# Fitting a helical minibinder to a Bragavirus tail fiber protein

How do you hold a surface that is both oily and charged? Our site on the Bragavirus tail fiber protein mixes leucines, isoleucine and methionine with acids, bases and polar loops. A binder has to cover the hydrocarbon without stranding a charge away from water.

Here is the target: MKLTEERKTKLNALIRTLLHNGKNEIVFKKKDNSVRVIRCTLDYDIIPTEYHPKQDDSKLLTEKETKTPSYIRVFDTEINAWRSIITENIISVNSMLYEEILRLV

And here is our 94-residue starting binder: DERRERRARGVDRFLRFRGQFVRAYDRARRRVERDPGNRRLRAILREAGELLDDFDDSLIRYLRRLIEIDEGDDALVDRYERLIRIIERSRRNR

The predicted pose of the binder on its target:
């Protein structure tokens, strides 16, 4: 389903808020239509220090995330790497279906 | 009826999801309290609070719609009204 920019922004903020609190599960559809389940986080207490954004980039990343709400950057804890997930391809977050979340954003 | 039960189960799922938000907000608060000069932690807390306020507003509107839809079921209406009061109190305390 295609989302307005406002709804994408709210959905990404909702997901980021959850991801700052430990490990979370996201189920999403990849470009090849396969379904992936990942365990991911934005919690800097969990992300190894070598993967933290550089200090100078911190301000720029915030501005960039505000202007491009079509994806969310998350740290995949199973492969120790950053991923970009297209917001509209998300199927569920912590077992809450995407369409259920959309009723409230 | 089955539709009424489905709506009530939906509310339960939204409340469990909301609980995750409240816990994330509370952890963000504690982190800022331990490190109040940390701009990143303060931004996280601010975003969590604003989003939880918006989420609560939407959930209250949804509950009010359900009170209208399920007006013949006094037990459900009473439950939904209590939930609204709980959510409003939570919001005031943030």
């Amino acid at each position: 389903m295609k989302l307005t920019e406002e709804r994408k922004t709210k959905l990404n903020a909702l997901i980021r808020t959850l991801l700052h609190n430990g490990k979370n599960e996201i189920v999403f559809k990849k470009k090849d239509n396969s379904v992936r389940v990942i365990r991911c986080t934005l919690d800097y207490d969990i992300i190894p220090t070598e993967y933290h954004p550089k200090q100078d980039d911190s301000k720029l990343l915030t501005e960039k995330e505000t202007k491009t709400p079509s994806y969310i950057r998350v740290f995949d804890t199973e492969i120790n790497a950053w991923r970009s997930i297209i917001t509209e391809n998300i199927i569920s977050v912590n077992s809450m279906l995407y369409e259920e979340i959309l009723r409230l954003v | 009826d089955e539709r009424r039960e489905r709506r009530a189960r939906g509310v339960d799922r939204f409340l469990r999801f909301r609980g995750q938000f409240v816990r994330a907000y509370d952890r963000a608060r504690r982190r800022v309290e331990r490190d109040p000069g940390n701009r990143r932690l303060r931004a996280i807390l601010r975003e969590a609070g604003e989003l939880l306020d918006d989420f609560d507003d939407s959930l209250i509107r949804y509950l009010r719609r359900l009170i209208e839809i399920d007006e013949g079921d006094d037990a459900l209406v009473d439950r939904y009204e209590r939930l609204i009061r709980i959510i409003e109190r939570s919001r005031r305390n943030r």

Every complex we discuss is a model, and every binding outcome is a prediction drawn from those models.

Two binder helices face the site. Helix 1 lays phenylalanines against target L14, L18, M96, I101 and L104, while helix 2 runs past target A13, R16, H20 and L104. A script picks the replacements, and we compare each variant with the baseline, the best design so far.

## A8G

As long as A8G is included, the binder is predicted to underperform the baseline. Neither alanine nor glycine holds a steady target contact at this helix 1 position, yet binder R27 loses its hydrogen bond to target N21, and binder S58 lets go of target L104. Glycine may loosen the helix, so we keep alanine.

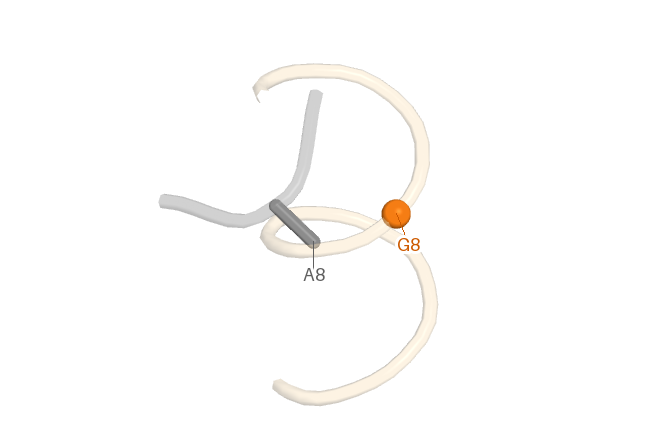
A8G, with no target residue near enough to draw; close-ups show the old side chain in gray, the new in orange and target residues in blue. Here and below, any dashes link polar atoms that lie close in one sampled model; a bond that most other predictions lack is treated as absent in the text.

## A24Y+I44H

Next comes A24Y+I44H, which is predicted to bind far worse than the baseline. A24, on helix 1, nestles against target T17 and N21, and I44, on helix 2, touches target H20. The variant has no reliable placement on the target. Tyrosine may be too large for alanine's space, but we cannot separate the replacements, and both are dropped.

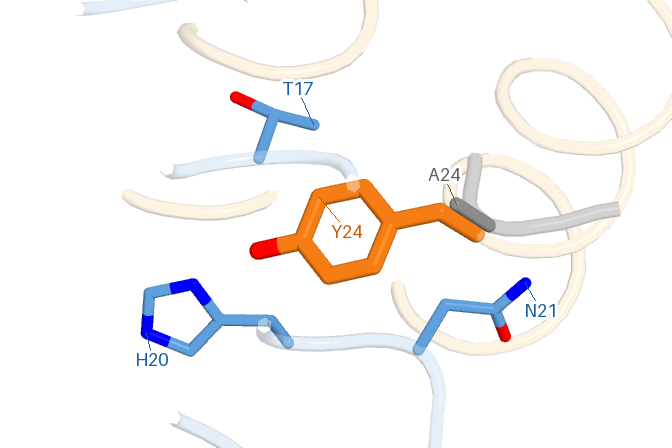
A24Y beside target T17, H20 and N21.

## R13A+E47M

R13A+E47M — predicted call: far worse. In the baseline, R13 on helix 1 forms a salt bridge with target E100, and E47 on helix 2 forms another with target R16. Neither new side chain can pair with a charge, and no trustworthy complex emerges. Either replacement could be responsible, and we keep neither.

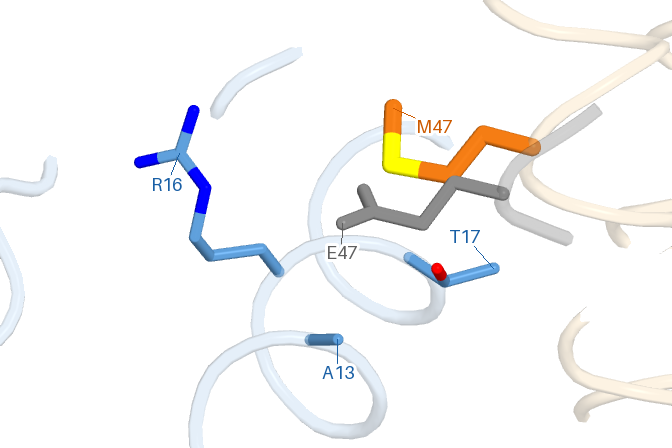
E47M near target A13, R16 and T17.

## F14W+F21R

With F14W+F21R included, we expect the binder to fall far behind the baseline. On helix 1, F14 covers target M96, E100 and L104, while F21 covers target L14, T17 and L18. Again the binder's position becomes uncertain. Arginine among leucines is a plausible culprit, though the larger tryptophan may contribute. We discard the pair.

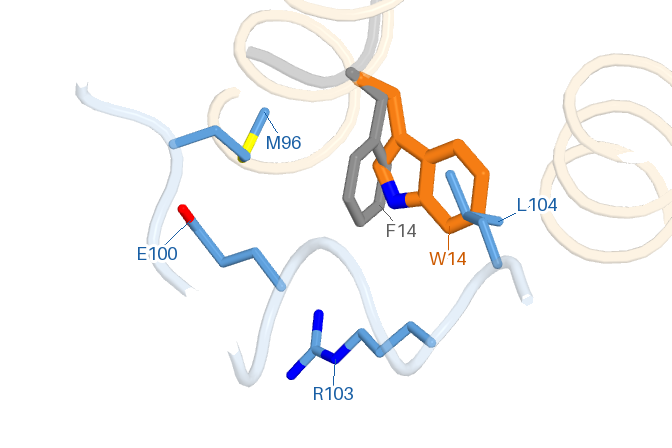
F14W, laid onto the earlier design's pose, with target M96, E100, R103 and L104.

## I44Y+L59F

Here is the binder carrying I44Y+L59F, both on helix 2, and its predicted binding is far poorer. Y44 meets target H20, as isoleucine did. L59 only grazed target L104, and F59 finds no steady partner. Contacts with target H20, N21 and Y44 disappear elsewhere, so the added bulk may disturb how the helices sit. The baseline stays.

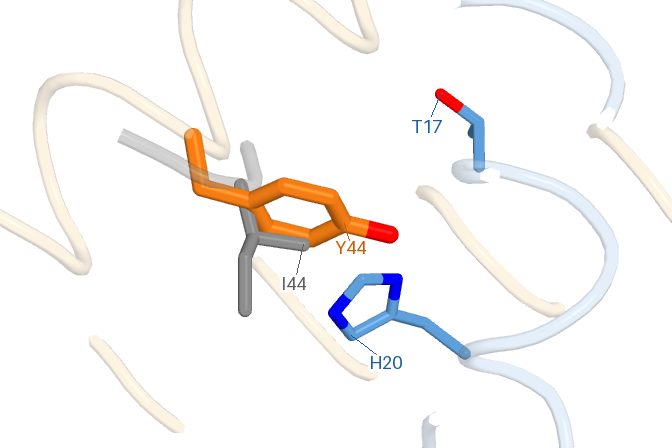
I44Y beside target T17 and H20.

## R16A+S58K

R16A+S58K — predicted call: better. Binder position 16, on helix 1, has no steady target contact before or after. On helix 2, K58 keeps serine's contact with target L104 and the hydrogen bond to its backbone, but brings a positive charge near target K10. Elsewhere, binder F14 leaves target E100, and hydrogen bonds to target N21 and H20 vanish.

These contacts do not explain the gain. Both new residues suit a helix, which may help, though neither can claim the credit alone. This becomes our baseline.

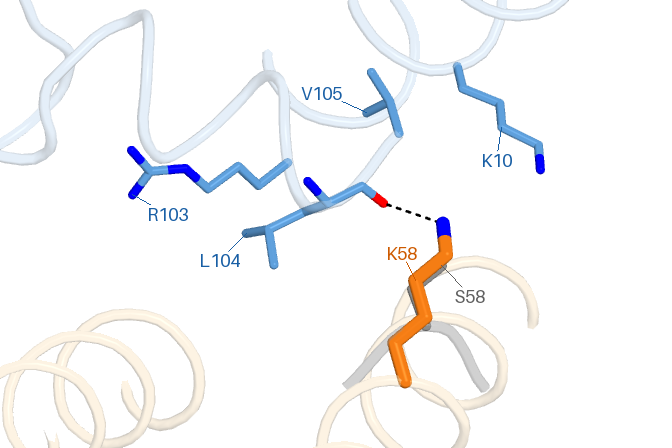
S58K among target K10, R103, L104 and V105.

## F14T

As long as it carries F14T, the binder is predicted to trail the new baseline badly. The helix 1 phenylalanine rests against target L104, whereas threonine makes no steady contact. The lost contact may not be the whole explanation, since threonine's branched side chain could also fit this stretch of helix poorly. F14 stays.

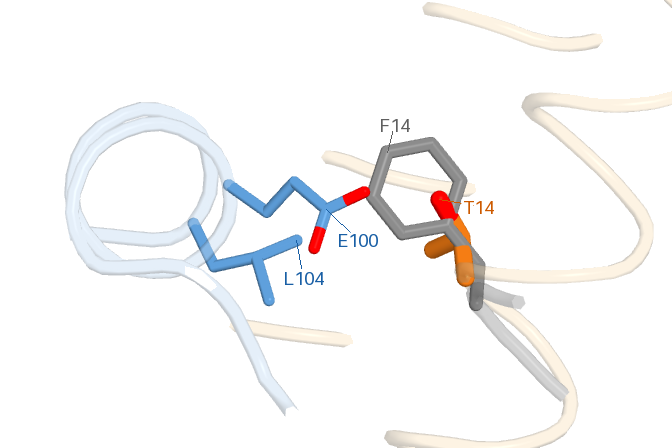
F14T near target E100 and L104.

## L51T

Now consider L51T, which outperforms the baseline in predicted binding. This helix 2 leucine touches target A13, L14 and T17; threonine touches only L14. Binder F14 now reaches target R103, and binder R27 and R31 recover their hydrogen bonds to target N21 and the H20 backbone, although K58 loses its bond to target L104.

The smaller side chain may let the binder settle more comfortably against the target helix. We carry T51 forward, alongside A16 and K58.

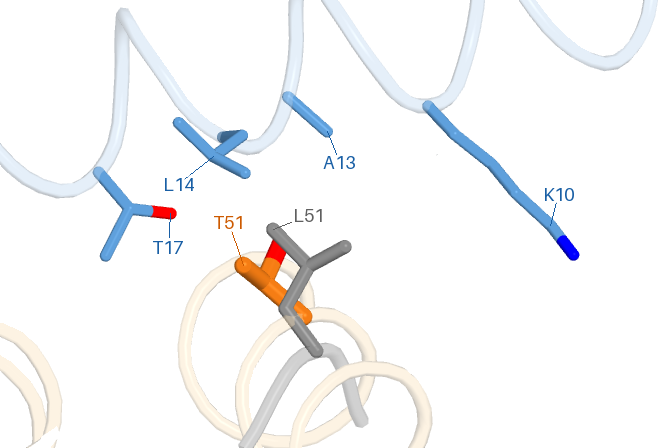
L51T facing target K10, A13, L14 and T17.

## A48S

A48S — predicted call: no real difference. Alanine on helix 2 just brushes target T17, and serine sits more firmly against it. Binder R27 also gains a hydrogen bond to the target H20 backbone. Either small residue seems to fit, and we stay with alanine.

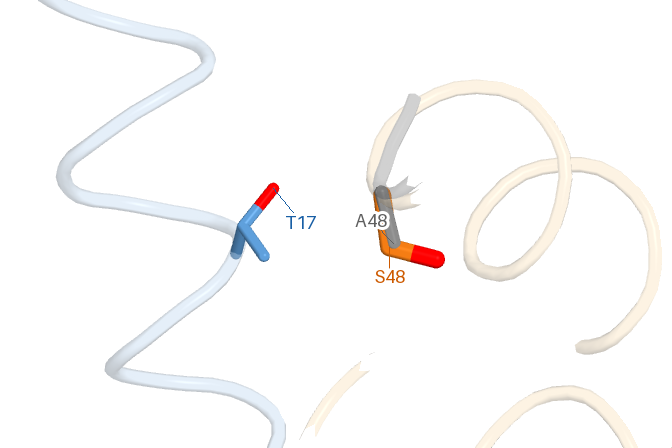
A48S beside target T17.

## F14S

With F14S included, the binder should track the baseline closely, according to the prediction. The helix 1 ring lay against target R103 and L104; serine only skims M96 and L104. Binder F17 leaves target L104, but binder L59 moves onto it and Y62 reaches target R103, perhaps compensating.

So a ring is not indispensable here. Threonine fared much worse, but on an earlier baseline, and the contacts do not settle why. We retain F14.

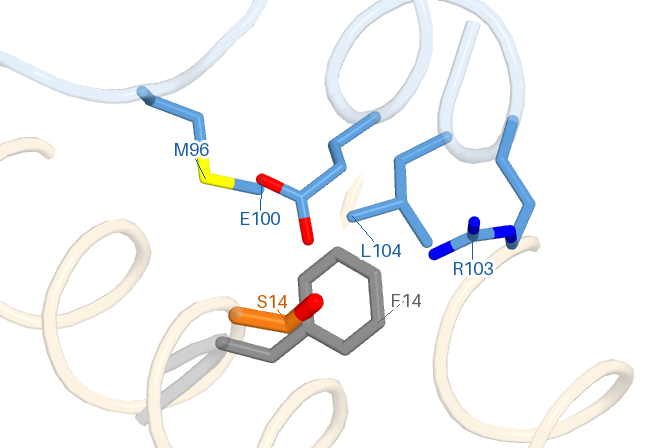
F14S with target M96, E100, R103 and L104.

## E47I+A48D

Here we have E47I+A48D, neighbors on helix 2, predicted to underperform the baseline. I47 still touches target A13 but gives up the salt bridge to target R16. D48 goes well beyond alanine's light touch, hydrogen bonding to target T17 and H20, while binder R31 loses its bond to the H20 backbone. The new bonds may not repay the lost ion pair and the cost of taking aspartate out of water. Neither replacement is kept.

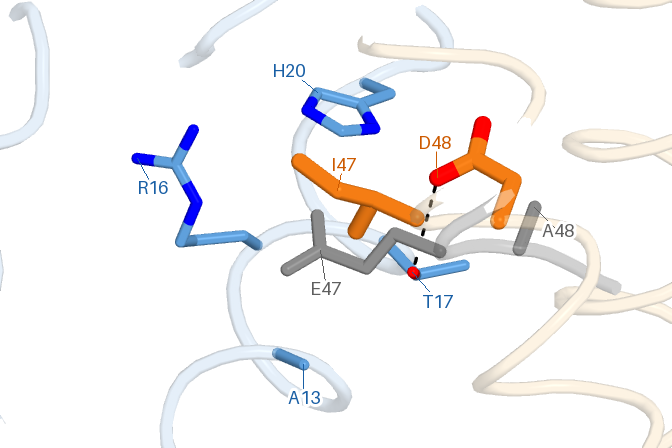
E47I+A48D opposite target A13, R16, T17 and H20.

## F55E

F55E — predicted call: far worse. Both side chains reach from helix 2 to target L104, but glutamate brings a charge to a hydrophobic partner. The binder shifts: its F17 leaves target L14 and L18, its Q20 and F21 meet target M96, and the salt bridge to target E100 breaks. We infer that F55 helps hold the binder in register, and we keep it.

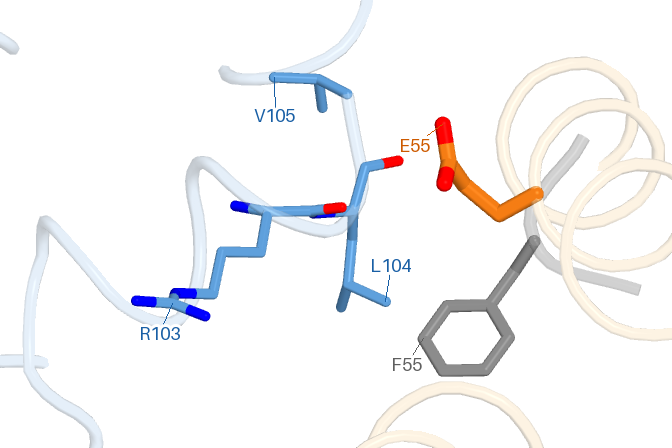
F55E near target R103, L104 and V105, with the old binder laid onto the new pose.

## D54R

As long as D54R is the only replacement, predicted binding stays about level. Aspartate and arginine both lean from helix 2 against target K10. You might expect a penalty for reversing the charge beside a lysine, but the aspartate has no salt bridge to lose. D54 remains.

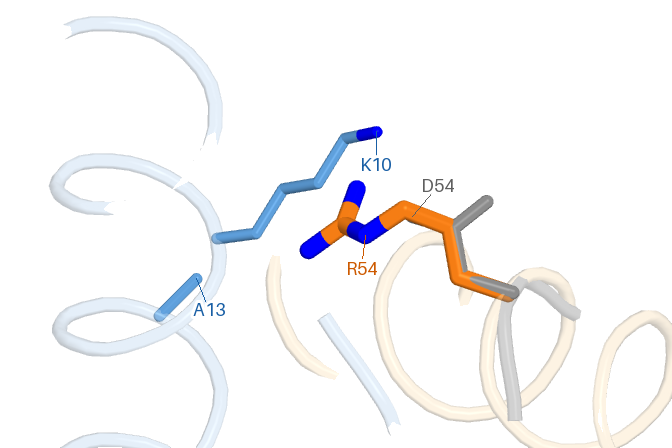
D54R beside target K10 and A13.

## E47F+T51L

Take the binder carrying E47F+T51L on helix 2: it is predicted to bind far less well. F47 touches target A13 but cannot pair with target R16. L51 adds target A13 to threonine's contact with L14, while contacts with target N21 and L42 drop away. This undoes a favorable replacement and removes a salt bridge, so both may contribute. We keep E47 and T51.

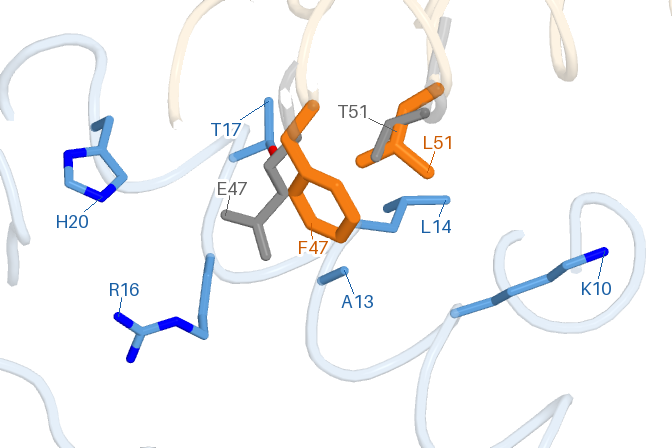
E47F+T51L along target K10, A13, L14, R16, T17 and H20.

## F21V+I44Y

F21V+I44Y — predicted call: about the same. On helix 1, valine retains target L14 but gives up T17 and L18, and binder F55 now reaches L14 too. On helix 2, tyrosine takes over isoleucine's contact with target H20. That tolerance casts suspicion on L59F in the earlier pair, although both partner and baseline differ. Nothing is carried forward.

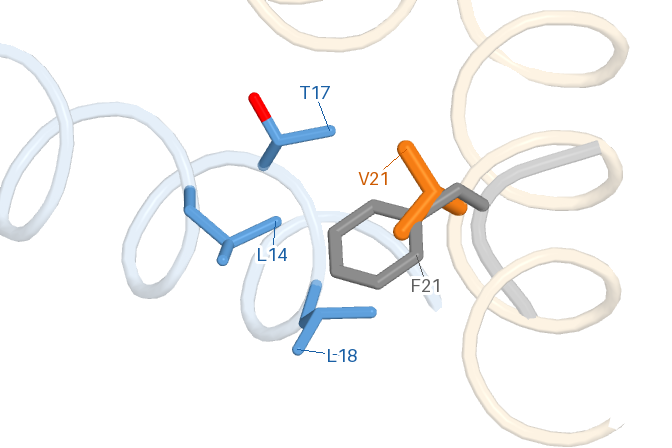
F21V facing target L14, T17 and L18.

## R31S+K58Q

With R31S+K58Q in place, we expect binding close to the baseline's. Serine on helix 1 surrenders arginine's salt bridges to target D43 and D45 and its hydrogen bond to the H20 backbone. Glutamine on helix 2 keeps target L104 but loses V105. Water may compete for those ion pairs, making them worth little, or the replacements may offset each other. The baseline stands.

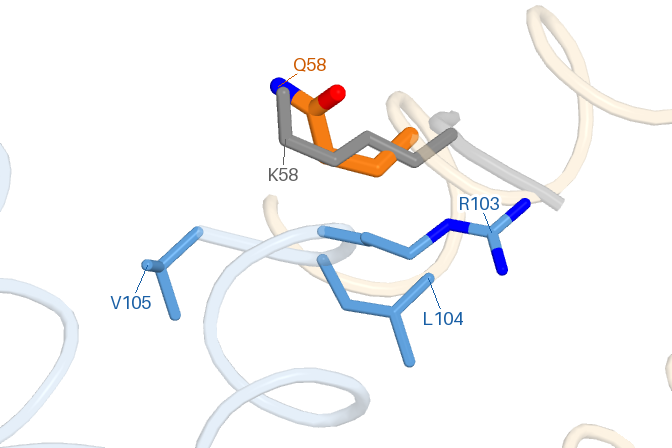
K58Q near target R103, L104 and V105.

## R40D

Here is the binder with R40D, which roughly matches the baseline in predicted binding. The helix 2 arginine hydrogen bonds to the backbone of target L42 and lies against target Y44; aspartate has no lasting contact. These loop interactions appear to add little, and R40 stays by default.

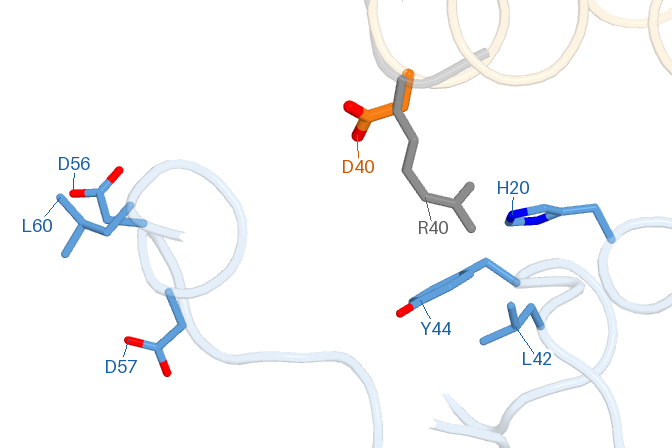
R40D with target H20, L42, Y44, D56, D57 and L60.

## R13E+K58R

R13E+K58R — predicted call: little difference. E13, on helix 1, loses the salt bridge to target E100 and only grazes M96. R58, on helix 2, keeps lysine's contacts with target L104 and V105 and adds hydrogen bonds to both backbones. Those may offset the loss, or the bridge may matter little. We adopt neither.

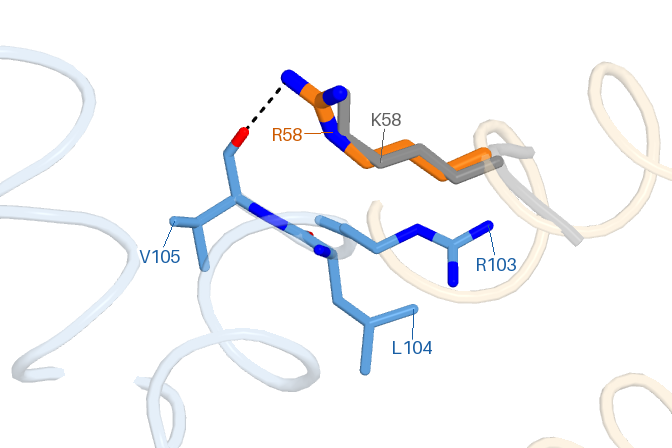
K58R beside target R103, L104 and V105.

## What this target wants

The best design overall carries R16A+L51T+S58K. Its modeled interface is confident, and its predicted binding is far better than the starting binder's.

Its sequence is: DERRERRARGVDRFLAFRGQFVRAYDRARRRVERDPGNRRLRAILREAGETLDDFDDKLIRYLRRLIEIDEGDDALVDRYERLIRIIERSRRNR

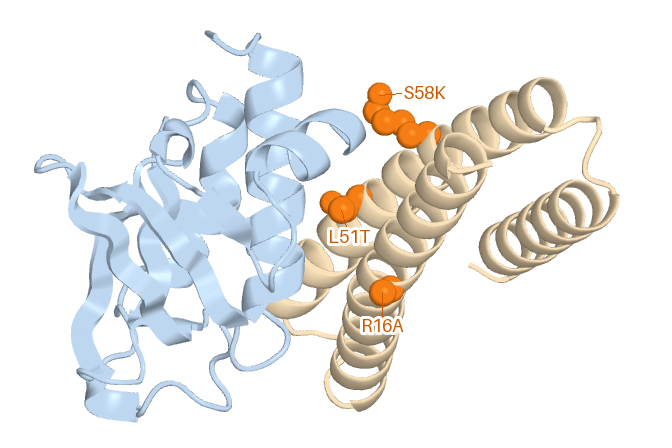
The final complex, with the target pale blue, the binder pale orange and side chains that differ from the start as orange spheres.

The predictions favor a hydrophobic center. Binder F17, never replaced, spans target L14, L18, M96, I101 and L104, with F21 and F55 flanking it. Keep position 55 hydrophobic. Position 21 accepts valine in one pairing, and position 14 tolerates serine, but phenylalanine remains a sound choice at both.

Along the target helix bearing L14 and T17, the models prefer modest size: threonine at binder position 51, alanine or serine at 48, and probably a small residue at 24. They also favor glutamate at 47, facing target R16. Every variant lacking it does worse, though each has a second replacement.

The edges are more forgiving. Binder positions 13, 31, 40 and 54 accept quite different polar residues, and position 58 takes lysine, glutamine or arginine beside the target's C terminus, though several of these are tested only in pairs. Alanine at 16 comes with the gain from K58.

Finally, the predictions advise against glycine at binder position 8, threonine at 14 and an acid at 55, and more tentatively against arginine at 21 or added bulk at 24 and 59. At this site they favor a comfortable fit over simply adding contacts.